A threonine near the C-terminal end of the target was the most distinctive residue of this site, with side chains from two helices of the starting binder gathered around it. The target was the Rap1a immunity protein domain-containing protein from Bosea sp. 124, and the binder was a helical minibinder of 64 residues. All structures and outcomes here were computed rather than measured, with binding judged by how the modelled interfaces scored.

The target sequence, possibly one domain of the protein: MSVFRANTIALYLPLYFLGALVIANDVSAQTLTAGVVMEKMEAGDRYTYVAGIVEGLAHARFVKDNKDTQGRACIYTWFYDDKATLPKIYAAFEKYPGTLPGAVVGALAATKCGV

The starting binder: NEYEEIQEKIKDLLIELQVMTLQAQGLGDTSGETVSKISELRAFVTKAAEDAGNTRVLKIIKGL

A model of the two together, with the target as the first chain:
Amino acid sequence: MSVFRANTIALYLPLYFLGALVIANDVSAQTLTAGVVMEKMEAGDRYTYVAGIVEGLAHARFVKDNKDTQGRACIYTWFYDDKATLPKIYAAFEKYPGTLPGAVVGALAATKCGV
Amino acid sequence: NEYEEIQEKIKDLLIELQVMTLQAQGLGDTSGETVSKISELRAFVTKAAEDAGNTRVLKIIKGL
């Protein structure tokens, strides 16, 4: 005759501490201005950044022109084949340092190649 | 020569007008001061381009 007491201590471990800390960090777009490009980018990075803007403008022009290539070709020739263009872009970044770089490059491209 | 100087001045003003307009549009800035300054510059550049017969500049302004 065995009497055993099952001491079942139901430890209700509170399942209230969240095991998954999801830290949702807001990724905010930093406003990169033309002046910051001139101050904080080394020459190679600055060129690559500007070339990226020009490629975007050229493609957007091609789409806007219903896949006509003439405006896109003008933008490419203006940027890649005219050695004066890059110094003019950098001078404009210095002149409008609080402005979005895409607005500055876009203004120069449109002045050269129309819209 | 004076003709080329006038055309270069018009191009410089056109660049400034575009920069101001595209910046305001890109940031959603609809403040009365910004809108008024852009409107004044646009009117000035338009008149200068008309007086110089610069239809290419006028077309660019029309697209802003």
């Amino acid at each position: 005759m065995s009497v055993f007491r099952a001491n079942t201590i139901a430890l209700y471990l509170p399942l209230y501490f969240l095991g998954a800390l999801v830290i949702a960090n807001d990724v905010s777009a930093q406003t990169l201005t033309a002046g910051v490009v001139m101050e904080k980018m080394e020459a190679g990075d600055r060129y690559t950044y500007v070339a990226g803007i020009v490629e975007g403008l050229a493609h957007a022009r091609f789409v806007k022109d219903n896949k006509d290539t003439q405006g896109r070709a003008c933008i490419y020739t203006w940027f890649y084949d005219d050695k004066a263009t890059l110094p003019k872009i950098y001078a404009a970044f210095e002149k409008y340092p609080g402005t979005l770089p895409g607005a500055v490059v876009g203004a120069l491209a449109a002045t050269k190649c129309g819209v | 020569n004076e003709y080329e100087e006038i055309q270069e001045k018009i191009k410089d003003l056109l660049i400034e007008l575009q920069v101001m307009t595209l910046q305001a549009q890109g940031l959603g800035d609809t403040s009365g001061e910004t809108v008024s300054k852009i409107s004044e510059l646009r009117a000035f550049v338009t008149k200068a381009a008309e007086d110089a017969g610069n239809t290419r500049v006028l077309k660019i302004i029309k697209g802003l």

Helix 1 of the binder supplied most of the interface. Its K11, L14 and I15 rested against target T111, and I15 also reached L108. Binder Q18 lay over target A107 and hydrogen-bonded to that residue's backbone and to T111. Farther along, binder V19, L22, Q23 and L27 covered the target stretch from Y96 to A103. From helix 3, R56 bonded to the backbone of target T111 and K112, and I60 met G114. This design was the first lead.

Trial 1 changed E to V at position 16, and computed binding went down sharply. The helix 1 glutamate had only grazed target Y96, yet the valine variant could not be placed on the target with confidence. So light a contact explained little, though valine's poorer fit to a helix and the loss of a polar group may both have mattered.

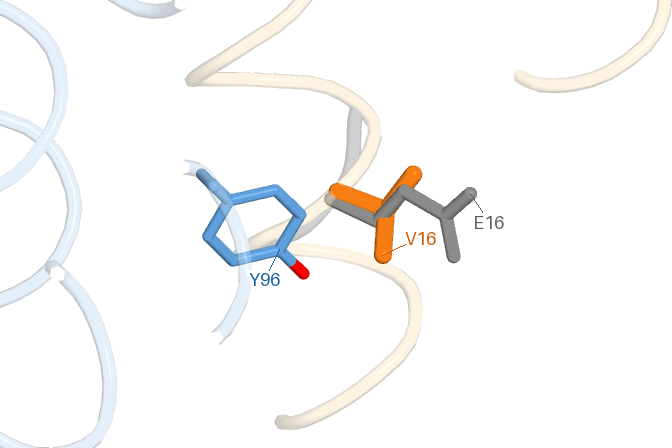
E to V at position 16, laid onto the earlier pose near target Y96, with the old side chain gray, the new one orange and target residues blue. These views use one predicted model apiece and draw its polar contacts as dashes; the description keeps to bonds found in a majority of the models.

Trial 2 combined G to P at position 26 with L to F at position 27, for a large predicted loss. At this end of helix 1, proline brushed target L100 much as glycine had, but phenylalanine failed to keep the leucine's packing against L100. The ring may have fitted badly, or proline may have distorted the backbone that presented it.

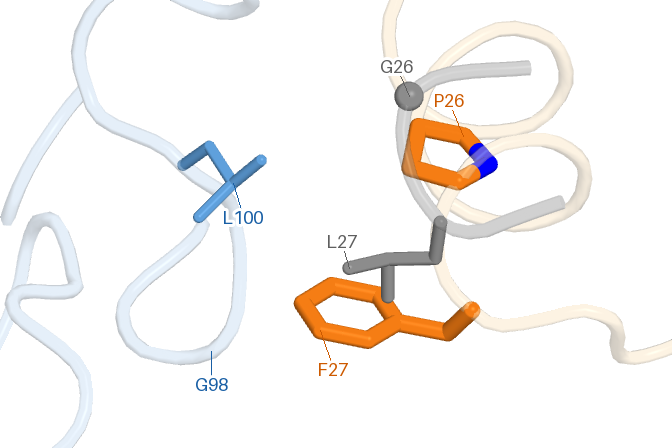
G to P at position 26 and L to F at position 27, with target G98 and L100.

In trial 3, G to I at position 26 made a far poorer predicted binder. The glycine's faint contact with target L100 gave way to a complex with no reliable arrangement. Glycine permits backbone angles that isoleucine and proline disfavor, so the end of this helix may have needed its flexibility or small size.

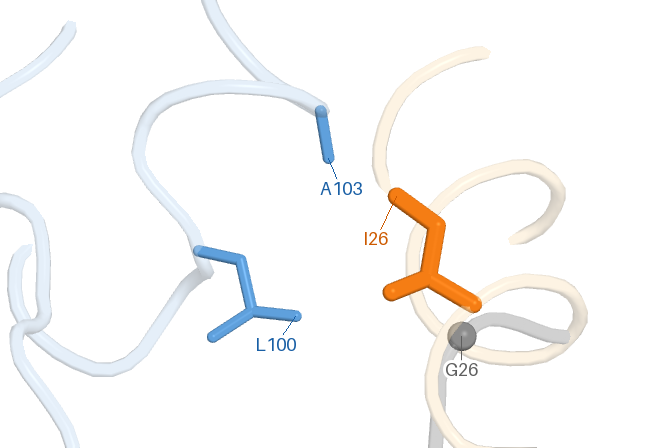
G to I at position 26, with target L100 and A103.

Trial 4 paired L to K at position 14 with I to N at position 15 and was far inferior by the score. Both original side chains had lain against target T111, with isoleucine also covering L108, and the variant had no dependable pose. Polar groups probably suited this hydrophobic packing poorly, although neither replacement was tested alone.

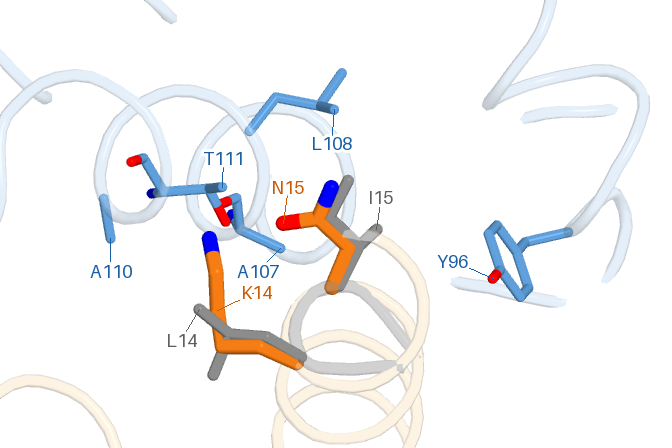
L to K at position 14 and I to N at position 15, laid onto the earlier pose near target A107, L108 and T111.

Trial 5 changed K to S at position 11 and V to Q at position 19, and the result was expected to be a much weaker binder. Lysine had leaned on target T111 and valine on Y96 and T99, whereas the variant's placement was uncertain. Serine has far less reach than lysine, and glutamine is longer and more polar than valine, so either could have upset the fit.

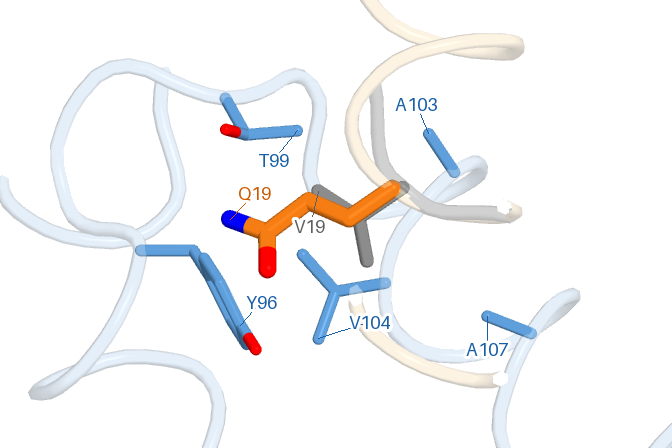
V to Q at position 19, laid onto the earlier pose near target Y96, T99, A103, V104 and A107.

With E to V at position 16 and Q to F at position 18, trial 6 gave a large predicted loss. The lead's Q18 had bonded to target A107 and T111, with E16 skimming Y96, but no trustworthy complex emerged for the variant. The valine had already done comparable harm alone, so this said little about phenylalanine.

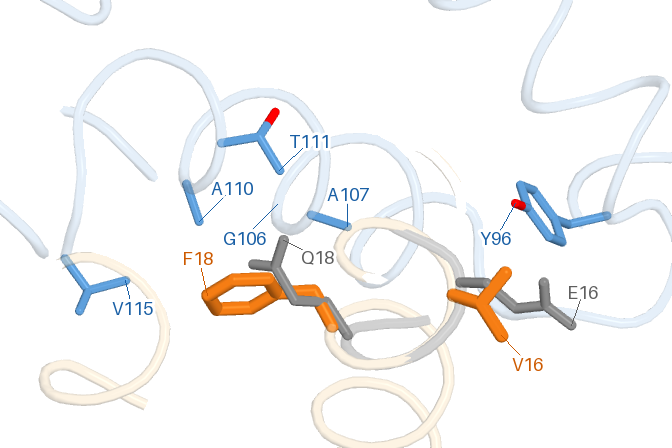
E to V at position 16 and Q to F at position 18, with target Y96, A107, A110 and T111.

Trial 7 tried E to D at position 16, and computed binding went down. Where glutamate had hardly met target Y96, aspartate hydrogen-bonded to it and formed a salt bridge with target K95. Those added contacts did not explain the loss. One possibility is that aspartate, like valine, supported helix 1 less well than glutamate, while exposed polar bonds repaid little because they competed with water.

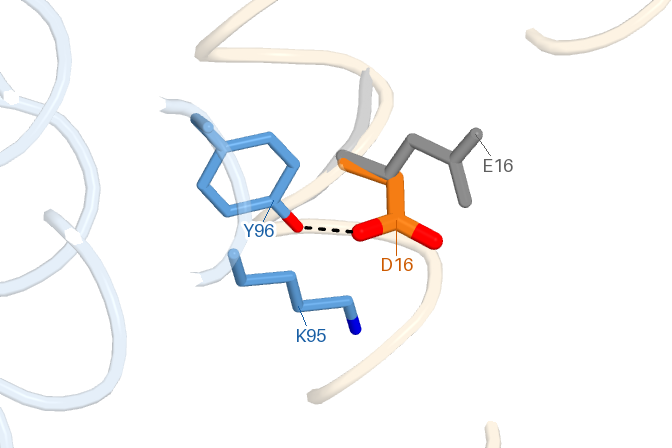
E to D at position 16, with target K95 and Y96.

Trial 8 changed Q to R at position 25 and was superior by the score. Neither side chain held a lasting contact with the target from this spot late in helix 1, although nearby binder L22 gained packing against target G106. The benefit was presumably indirect, perhaps a small shift in how the helix sat. The R25 design became the current lead.

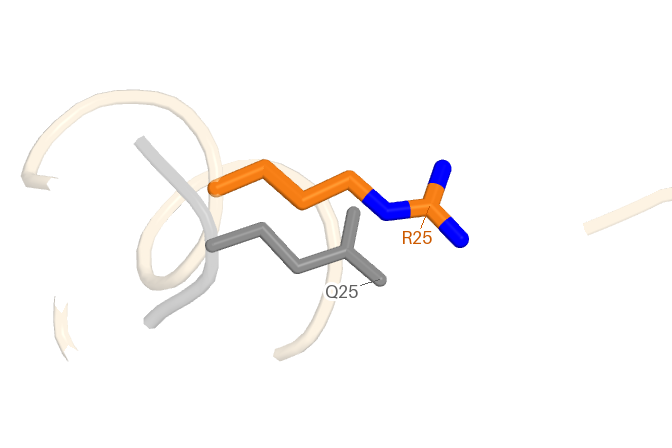
Q to R at position 25, with no target residue close enough to be drawn.

In trial 9, L to H at position 14 and Q to V at position 23 sent computed binding steeply down. In the current lead, L14 only brushed target T111, while Q23 rested on T99 and bonded to the L100 backbone. The variant found no convincing pose. Valine cannot make a side-chain hydrogen bond, which offered a plausible cause, but the histidine could also have contributed.

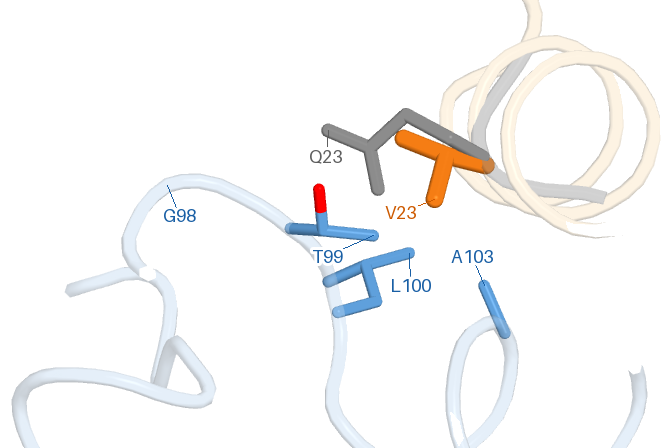
Q to V at position 23, laid onto the earlier pose near target G98, T99, L100 and A103.

Trial 10, R to K at position 56, left computed binding essentially unchanged. Arginine had reached from helix 3 to the backbone of target T111 and K112, and lysine kept the bond to K112. Backbone carbonyls at the end of a helix welcome positively charged donors, which may be why either served. The current lead kept R56.

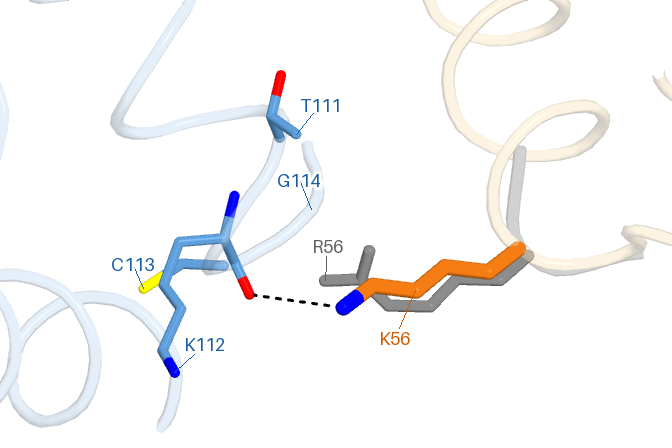
R to K at position 56, with target T111, K112, C113 and G114.

Trial 11 changed Q to R at position 18 and produced a much poorer predicted binder. Arginine still covered target A107 and bonded to T111, and it reached A110, but glutamine's bond to the A107 backbone was gone. Binder R56 also lost its backbone bonds, and I60 left target G114. Accommodating a long, charged side chain here may have pushed helix 3 away from the target.

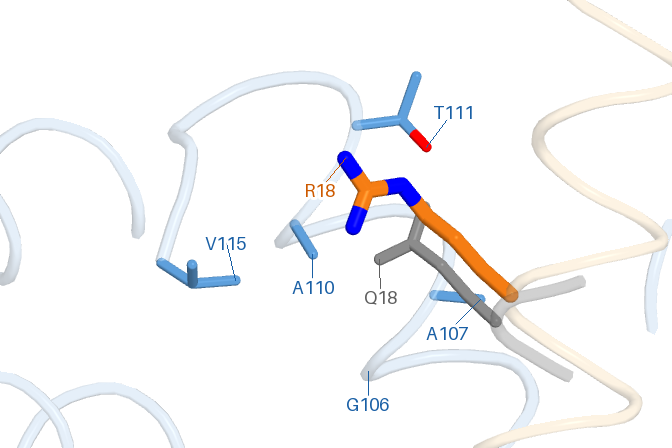
Q to R at position 18, with target A107, A110, T111 and V115.

Trial 12 brought I to V at position 15 together with I to A at position 60, and the predicted loss was large. Valine retained the contacts with target L108 and T111, but alanine no longer reached G114. The bonds from binder Q18 and R56 to the target backbone disappeared too. Trimming these hydrophobic side chains probably loosened the support for their neighbors, though the share of each replacement was unknown.

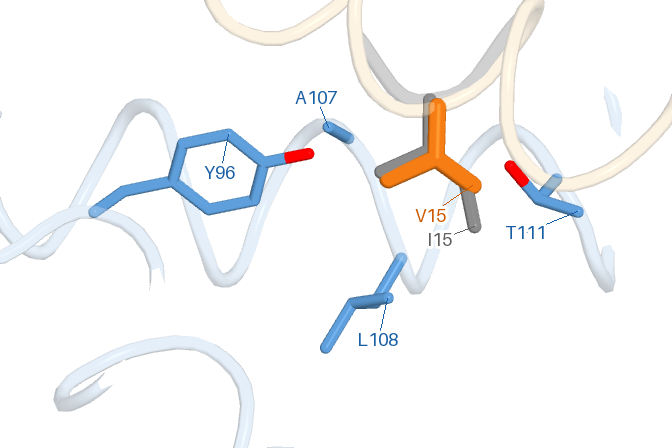
I to V at position 15, with target Y96, A107, L108 and T111.

Trial 13 made K to S at position 11 on its own and was far inferior by the score. Lysine had packed against target T111, and with serine the binder had no well-defined placement. Lysine's long hydrocarbon stem may have been the useful part. This replacement could therefore have been enough to cause the loss in trial 5, leaving the effect of glutamine at position 19 unresolved.

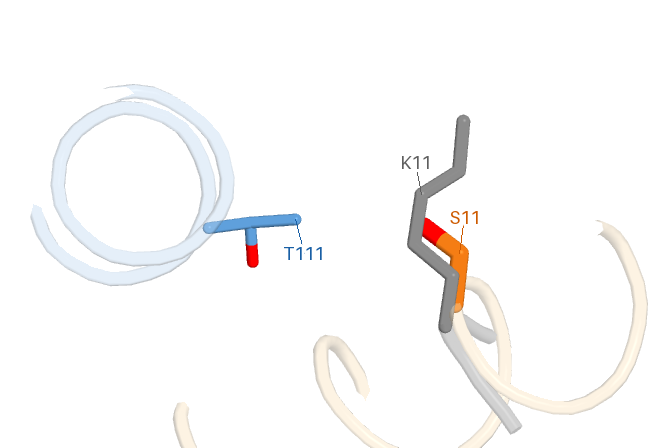
K to S at position 11, with target T111.

In trial 14, A to M at position 48 and G to A at position 63 yielded a predicted gain. Position 48, in helix 2, had no persistent target contact before or after. In helix 3, alanine packed against target V115, which glycine had only grazed, while binder L22 lost its contact with target G106. The added methyl group could have helped, as could methionine acting within the binder's fold. Both replacements entered the current lead.

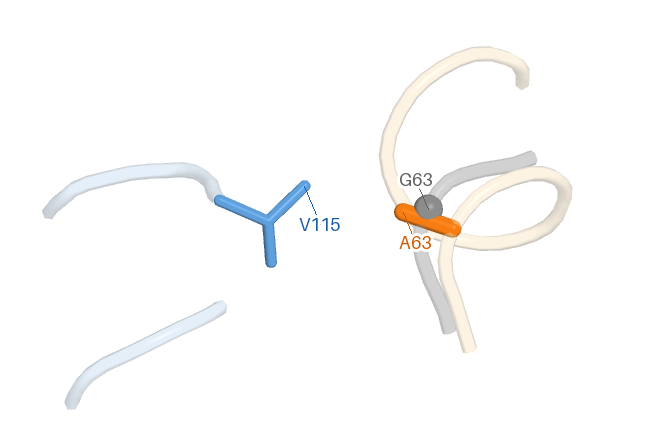
G to A at position 63, with target V115.

Trial 15 changed Q to L at position 18 and Q to N at position 23, and computed binding went up. Leucine gave up glutamine's hydrogen bonds and lay across target A107 and A110. Asparagine kept the contact with target T99 and the bond to the L100 backbone, dropping the bond to G98. Binder V19 and L22 both gained target A107, and L22 regained G106, while V19 left T99 and A63 eased off V115.

A reasonable reading is that helix 1 settled onto the target's alanine and glycine face, a shallow, nonpolar surface suited to leucine. Neither replacement was isolated, so the gain belonged to the pair, and both were carried forward.

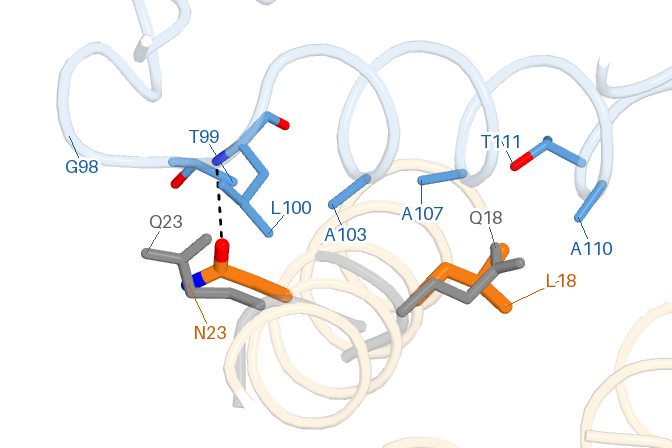
Q to L at position 18 and Q to N at position 23, with target T99, L100, A107, A110 and T111.

Trial 16 combined L to Y at position 18 with A to I at position 63, giving a design expected to be a far weaker binder. Tyrosine kept leucine's contacts with target A107 and A110, and both new side chains packed against V115, which alanine had scarcely touched. Binder L14 gained target T111 and V19 regained T99, but K11 lost T111. The extra bulk near V115 may have shifted the binder, although the contacts alone did not account for so large a drop.

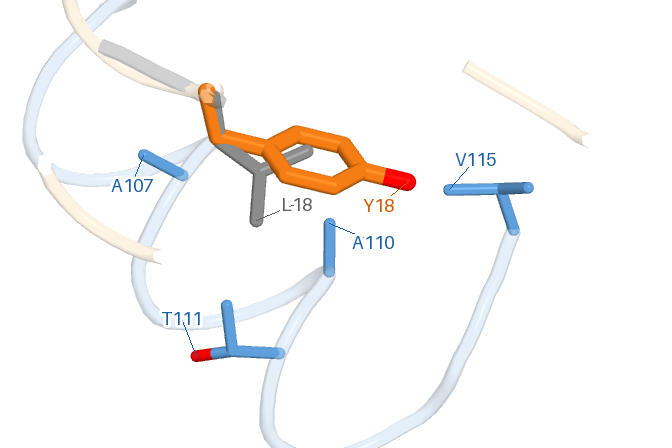
L to Y at position 18, with target A107, A110, T111 and V115.

In trial 17, R to H at position 56 was about level with the current lead by the score. Histidine kept the bond to the backbone of target T111 but not K112, while binder L14 and I60 picked up packing against T111. As with lysine, retaining part of the backbone bonding seemed sufficient. The replacement was not adopted.

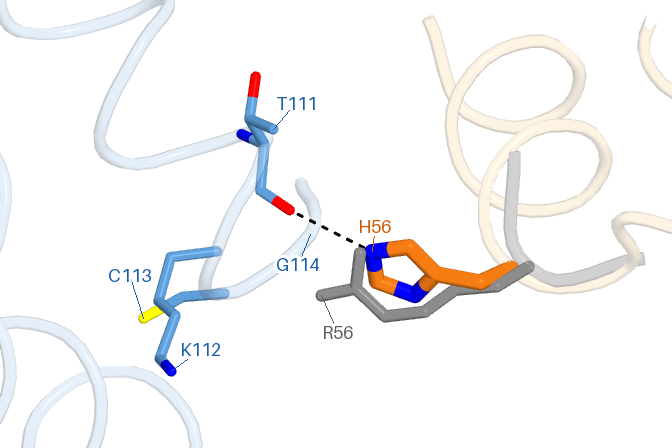
R to H at position 56, with target T111, K112, C113 and G114.

Trial 18 changed A to G at position 63, with no appreciable predicted gain or loss. Both residues merely skimmed target V115, so the methyl group appeared dispensable in this background. That hinted at a role for M48 in trial 14 without proving it, because alanine had packed more closely at that stage. The current lead kept A63.

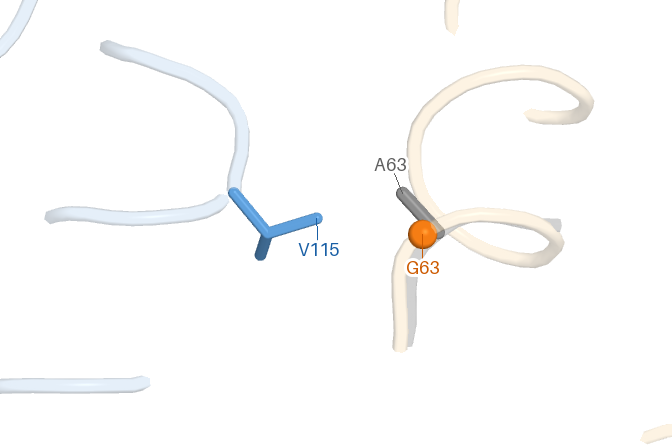
A to G at position 63, with target V115.

The best design overall came from trial 15. It was a far better predicted binder than the start and had a confidently modelled interface. It carried Q to L at position 18, Q to N at position 23, Q to R at position 25, A to M at position 48 and G to A at position 63.

Its sequence: NEYEEIQEKIKDLLIELLVMTLNARGLGDTSGETVSKISELRAFVTKMAEDAGNTRVLKIIKAL

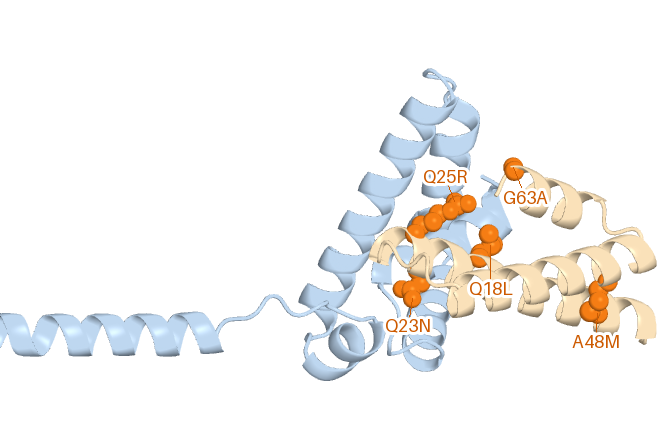
The whole final complex, with the target pale blue, the binder pale orange and the side chains that differ from the start as orange spheres.

For this target, the predictions favored a binder helix with medium-sized aliphatic side chains laid across the small residues of the target helix. Binder L18 covered target A107 and A110, L22 covered A103, G106 and A107, V19 met Y96 and A107, and I15 met L108 and T111. At either end of that strip, the best design kept the long K11 against target T111 and L27 against target L100, with glycine at binder position 26.

Around the edges, the predictions favored polar side chains: binder E16 at target Y96, an amide at position 23 for the L100 backbone, and a hydrogen-bond donor at position 56 for the backbone of T111 or K112, where arginine, lysine and histidine performed alike. Arginine at position 25 helped without a steady target contact. The predictions argued against serine at position 11, valine or aspartate at 16, arginine at 18 and isoleucine at 26. With less certainty about the individual residues, since they were tried in pairs, they also disfavored polar side chains at 14 and 15, smaller ones at 15 and 60, valine at 23, proline at 26 with phenylalanine at 27, and added bulk at 18 and 63.